# Designing a minibinder against an archaeal histone

The target was a histone from a Micrarchaeota archaeon.

Target sequence: MFDIDGFFRNAGAPRVTEDASRKLAEVLEDDAKDILTRARVYAKHAGRKGISKKDVVLAAKHVTPNH

Starting binder sequence: SDDDDDVPVENLREVLEAFGELGVPEASGEDRPLAERARRRLLDDLDDDDDDEDDERKLMKFAHFPTFTRRASSPDASPELRAAFRAFLEALAQ

The predicted pose of the binder on its target:
Amino acid sequence: MFDIDGFFRNAGAPRVTEDASRKLAEVLEDDAKDILTRARVYAKHAGRKGISKKDVVLAAKHVTPNH
Amino acid sequence: SDDDDDVPVENLREVLEAFGELGVPEASGEDRPLAERARRRLLDDLDDDDDDEDDERKLMKFAHFPTFTRRASSPDASPELRAAFRAFLEALAQ
């Protein structure tokens, strides 16, 4: 099982400073949460109870392309 | 029911596969074969689990794949970010 926080802490990017690694992990976790939150909203708008493939595809296009 | 805190899915495997597919095409050059291996390894590990991990944790883990890939594939990505991404893929692929 992969954990992005544990990855950066233990073996991820040893030449990156601890502050930079911690910040990157926070950004990536926020991105993942945003995708899932948005996908959940899309499913609810369509009247579905659960997230489907189309919801995550659409959500990913809106969250991660942001600079 | 507590649907505000949950991230329910209609088909967990189908959603996880979608996250993997989003990440592989975004990876380019030398990273694409490694990203493909990482995607397949993630899905194989999911099938071998005894359901110790809940669905929300699995969703968060797989969602890192497209998000990290997109940031590392950006024209603005630093060499350090690209190196971190490659190490991430290597860790996922074994």

All structures and effects described here came from computational prediction, not measurement, and may not reflect real binding.

1. Combining D6S, K61I, F68L and R70W was likely a major setback for predicted binding. In the template, the best design so far, binder F68 lay against target I4, F8, L24 and L28. Binder K61 touched target M1 and F2, and binder R70 hydrogen-bonded to the backbone of target A60. The mutant could not be placed reliably, and no single substitution could be blamed.

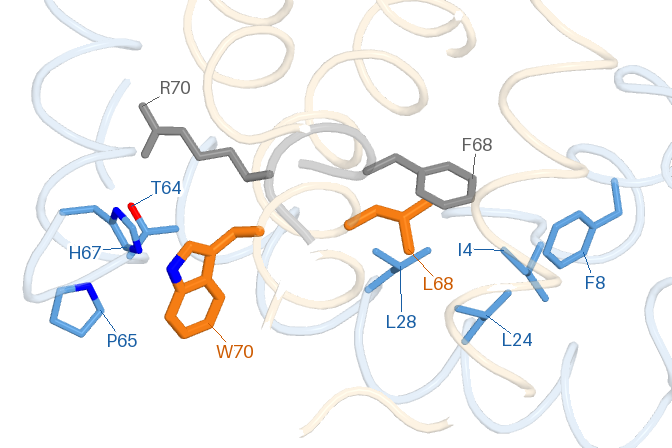
R70W and F68L near target I4, F8, L24, L28 and T64, with old side chains gray, new ones orange and target residues blue. Only one of the repeated predictions is pictured each time, with dashes for its possible hydrogen bonds; a bond that most other predictions lack is treated as absent in the text.

2. Under F68H, predicted affinity fell sharply. No dependable binding arrangement emerged. Histidine kept a ring at this position in binder helix 3, but its polar nitrogens were probably ill suited to the hydrophobic cluster of target I4, F8, L24 and L28.

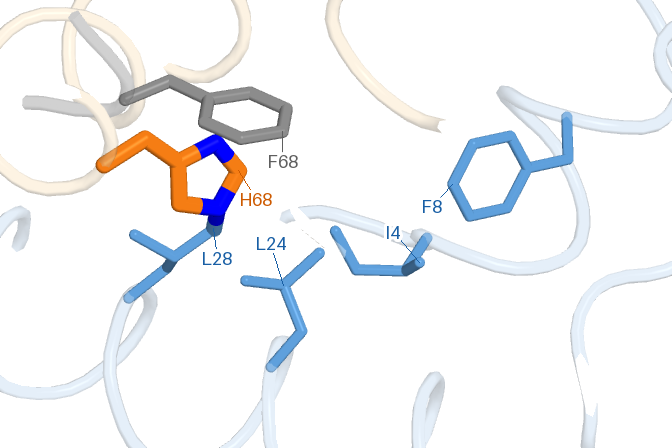
F68H beside target I4, F8, L24 and L28.

3. With F19K, P66S, R71N and L92Y, the modelled grip loosened greatly. The mutant's placement was uncertain. Binder F19 had rested on target I35, L36 and V56, and binder R71 had formed a salt bridge with target D31. Putting a charge on a hydrophobic surface and removing an ion pair were plausible costs, though neither was isolated.

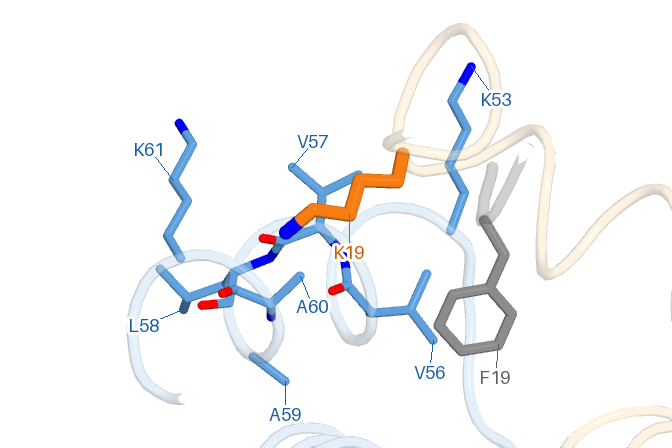
F19K, with the mutant laid onto the earlier pose, near target K53, V56, V57 and A60.

4. The T67V mutant looked like an improvement in predicted binding. In binder helix 3, threonine had touched target D31 and I35, whereas valine touched target L28 and D31. Exchanging a hydroxyl for a methyl preserved the branched shape and probably suited the neighbouring leucine better. Binder R71 also reached target P65. This mutant became the template.

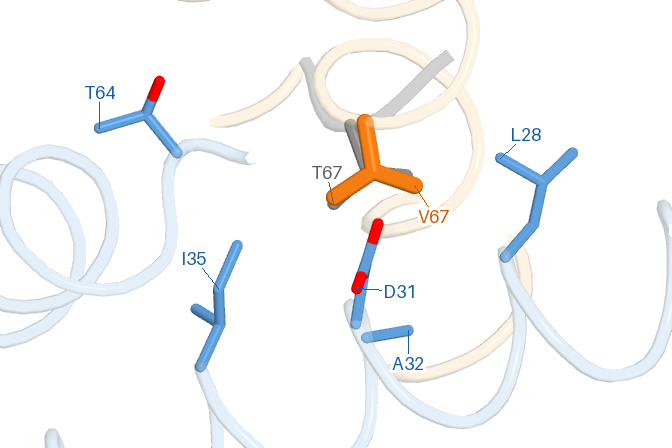
T67V among target L28, D31, A32 and I35.

5. V67Y was classified as strongly affinity-reducing in the prediction. Valine had fitted against target L28 and D31, but with tyrosine no trustworthy complex was obtained. The ring was probably too large for the space beside this target helix.

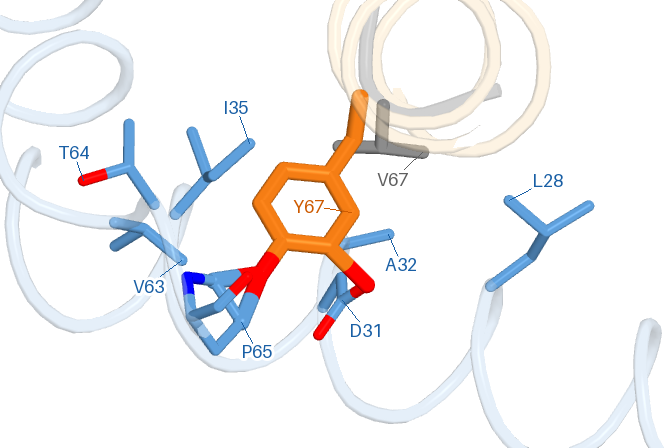
V67Y near target L28, D31, I35 and V63.

6. Together, F19L, L42M, A84L and F88Y were likely an improvement in predicted affinity. In binder helix 4, A84 had only grazed the target, while leucine reached target F7, F8, A11 and R15. Binder Y88 retained the phenylalanine's contacts with target F2, I4 and F7. Binder L19 kept only target V56, binder M42 had no consistent partner, and binder E21 lost its salt bridge to target K53. Added hydrophobic burial at position 84 was an appealing but untested explanation. All four substitutions entered the template.

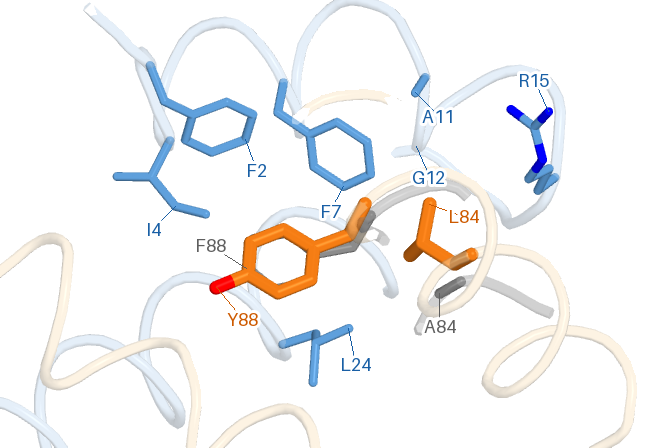
A84L and F88Y with target F2, I4, F7, A11 and R15.

7. Under D5A, computed affinity held steady. Neither aspartate nor alanine made lasting target contact from this spot in the binder's N-terminal loop, so the charge apparently mattered little. The template was unchanged.

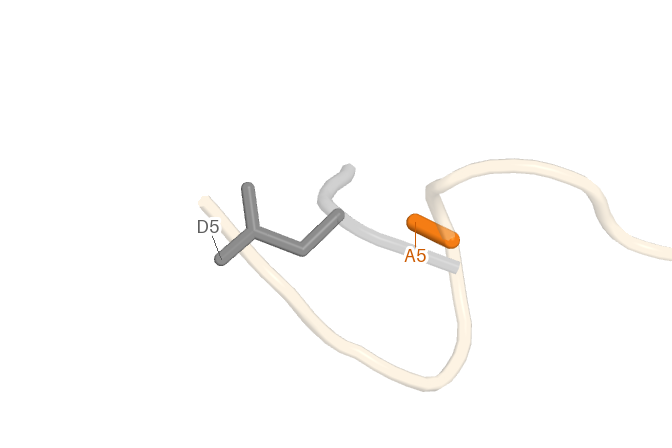
D5A, with the old binder laid onto the new pose and no target residue close enough to draw.

8. The predicted grip of the V7L mutant neither tightened nor loosened. Valine in the binder's N-terminal loop had touched target I51, and the longer leucine also reached target L36 and R40. Extra contact brought no clear benefit, and the substitution was not retained at this stage.

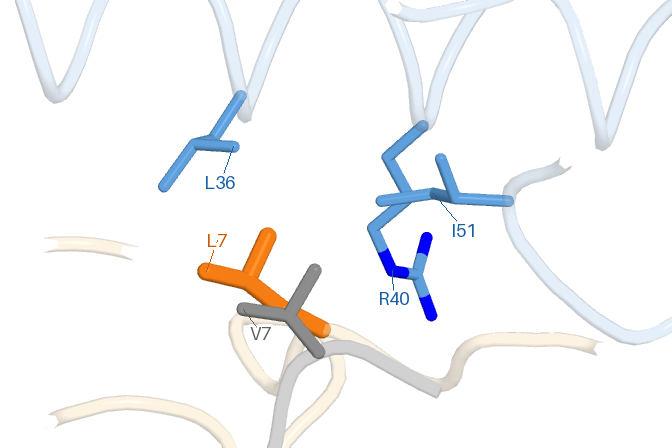
V7L beside target L36, R40 and I51.

9. The mutant carrying V9L, K61R, A91S and L92I looked like a long step backward in predicted binding. Binder L9 settled against target I51, while binder V15 lost target I51 and S52. Binder position 61 switched from target F2 to M1. Binder S91 and I92 still met target F2, with the serine also touching target F7. A hydroxyl beside aromatic rings may have been costly, as may β-branching in helix 4, but the contacts did not clearly explain so large a drop.

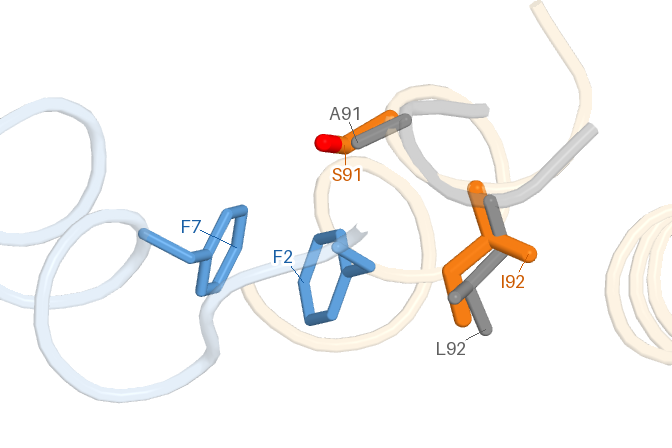
A91S and L92I against target F2 and F7.

10. The combination of D4L, V7L, P8E and D51G was classified as enhancing predicted affinity. Binder L4 lay against target L36, and the backbone hydrogen bond to target R40 passed from binder position 4 to D3. Binder L7 again reached target L36, R40 and I51. Binder E8 preserved the backbone pairing with target I51, while binder G51 stayed off the interface. Binder K61 gained a hydrogen bond to the backbone of target F2. Since V7L alone had been neutral, the gain probably required other substitutions, perhaps a second leucine covering target L36. All four were carried forward.

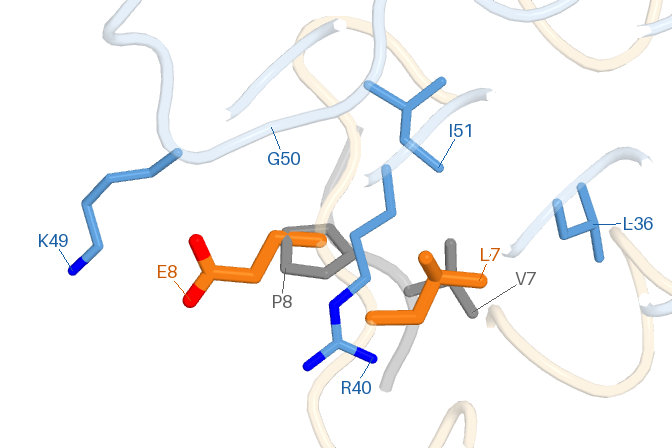
V7L and P8E near target L36, R40, G50 and I51.

11. V67M, R70K, D76G and A87V together were likely a setback for computed affinity. Binder M67 left target L28 and extended toward target V63 and P65. Binder K70 lacked the hydrogen bonds that arginine, with its additional donors, had made to the backbone of target A60 and V63. Binder V87 exchanged target F7 and R15 for A13, and binder G76 had no regular contact. Any of these losses could have contributed, and the template stood.

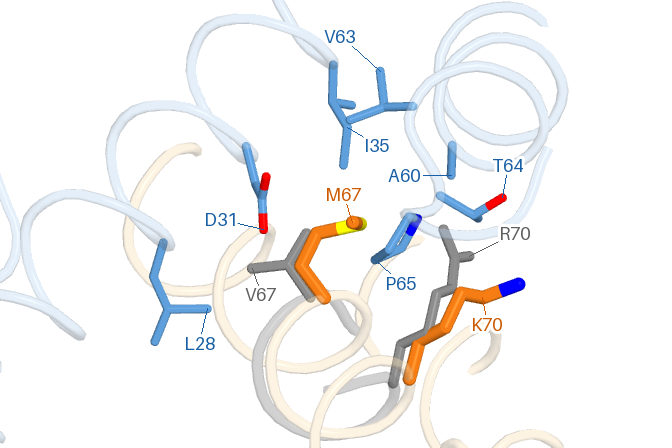
V67M and R70K with target L28, D31, I35, A60, V63 and P65.

12. Under L4I, R70H, R71N and E80H, predicted affinity went down. Binder I4 kept target L36, and binder H80 gave up only marginal contacts. Binder H70 touched target T64 but lost the backbone hydrogen bonds, while binder N71 touched target L28 but lost the salt bridge to target D31. The shorter replacements probably lacked the arginines' reach and charge, although their separate effects were unknown.

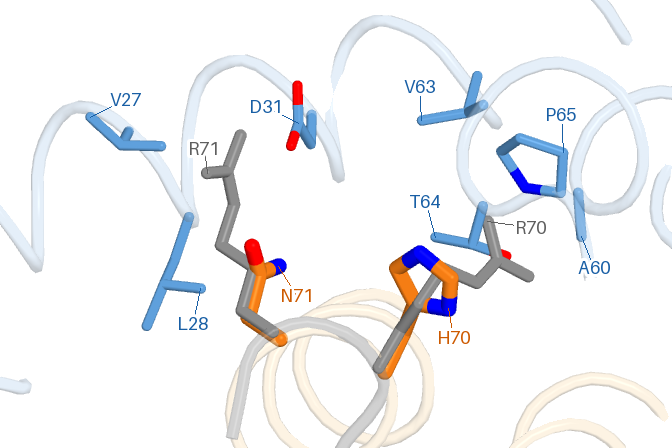
R70H and R71N near target L28, D31, A60, V63 and T64.

13. The modelled grip of the V67F mutant loosened markedly. Phenylalanine kept target D31 and I35 and reached target V63, but lost target L28. Elsewhere, binder L22 lost target V57 and binder M60 lost target E29. Together with the tyrosine result, this suggested that ring bulk was the problem even without a hydroxyl.

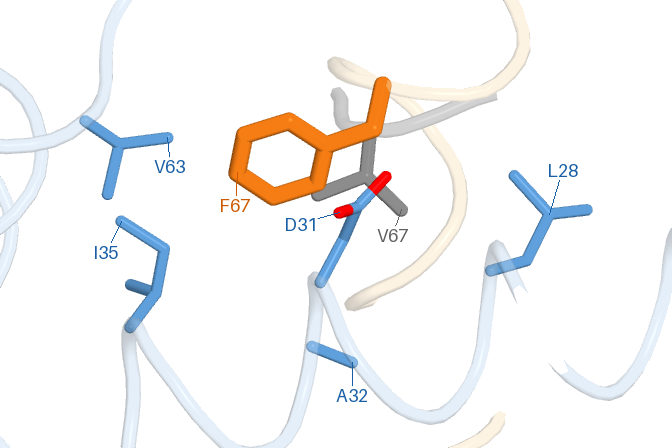
V67F among target L28, D31, I35 and V63.

14. The mutant with E8F, D48A, D49E and V67T looked like a step backward in the prediction. Binder F8 maintained the backbone pairing with target I51, binder A48 had no stable partner, and binder E49 only brushed target M1, which aspartate had contacted. Threonine at binder position 67 gave up target L28. That mirrored the earlier gain from T67V, though the other substitutions may have shared responsibility.

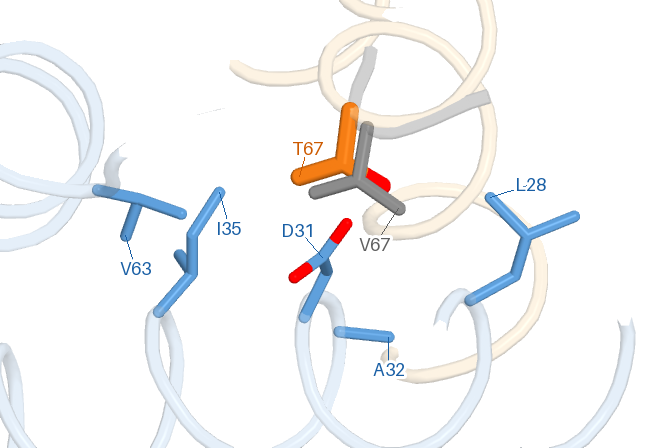
V67T beside target L28, D31, A32 and I35.

15. L92M was classified as neutral for predicted affinity. At this position in binder helix 4, both side chains rested on target F2, which apparently accepted either flexible hydrophobic partner. Binder L84 lost target F8 without evident cost. The template kept leucine.

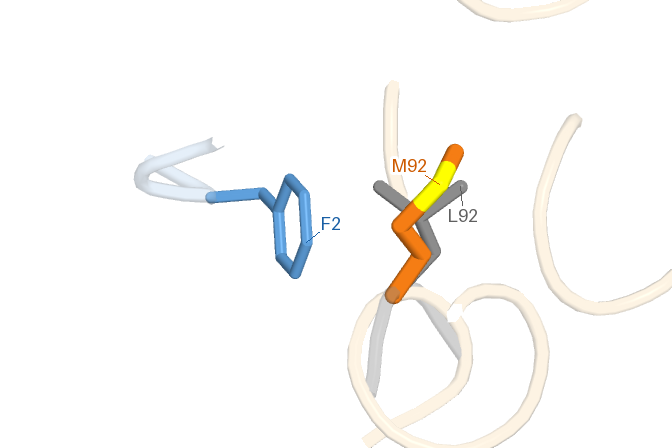
L92M against target F2.

16. F68L was likely a setback for modelled binding. Leucine retained target L24 and L28 but no longer reached target F8, and binder K61 lost its contacts with target M1 and F2. Leucine probably preserved enough hydrophobic character to keep the binder placed, unlike histidine in the starting design, but filled the site less well than phenylalanine.

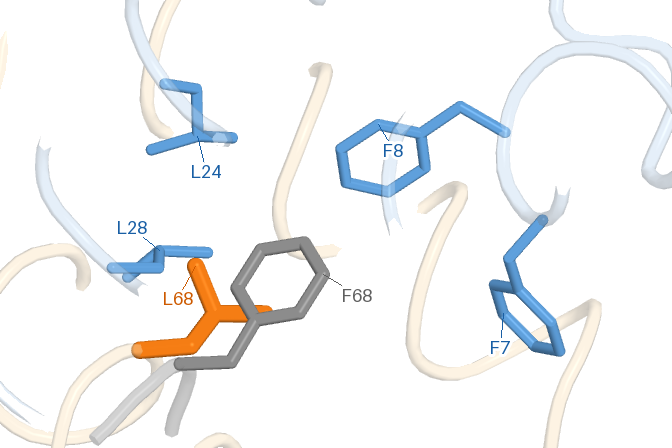
F68L near target F7, F8, L24 and L28.

The best design was mutant 10, which carried D4L, V7L, P8E, F19L, L42M, D51G, T67V, A84L and F88Y. It had a confidently modelled interface and was predicted to bind far better than the starting design.

Final binder sequence: SDDLDDLEVENLREVLEALGELGVPEASGEDRPLAERARRRMLDDLDDDDGDEDDERKLMKFAHFPVFTRRASSPDASPELRALFRAYLEALAQ

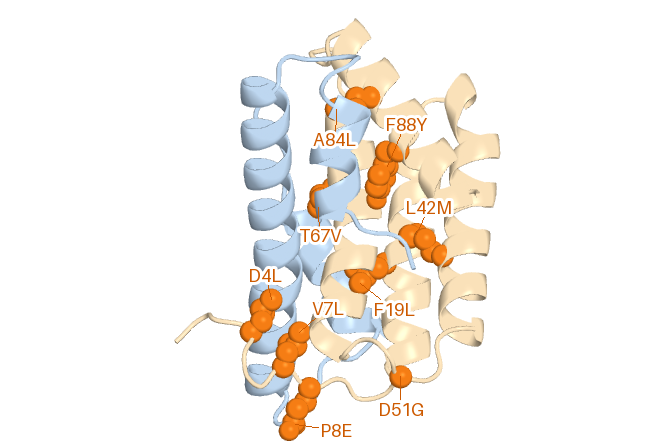
The final complex, with the target pale blue, the binder pale orange and side chains that differ from the start shown as orange spheres.

The clearest preferences in the predictions lay in binder helix 3. Position 68 favored phenylalanine against target F8, L24 and L28, and position 67 favored a compact, nonpolar valine against target L28, D31 and I35. The predictions also favored keeping binder R70 for hydrogen bonds to the target backbone and R71 for the salt bridge to target D31, although these were only changed alongside other residues.

Combined substitutions further supported leucine at binder position 84 and an aromatic residue at 88, covering the hydrophobic surface around target F7. Leucine or methionine at binder position 92 served equally against target F2. On the binder's N-terminal side, the favored design placed leucines 4 and 7 on target L36, paired its backbone with target I51, and kept position 19 hydrophobic against target V56.

The predictions argued against aromatic bulk or a polar threonine at binder position 67, against histidine or leucine at 68, and, less directly, against replacing the two arginines or placing a charge at 19.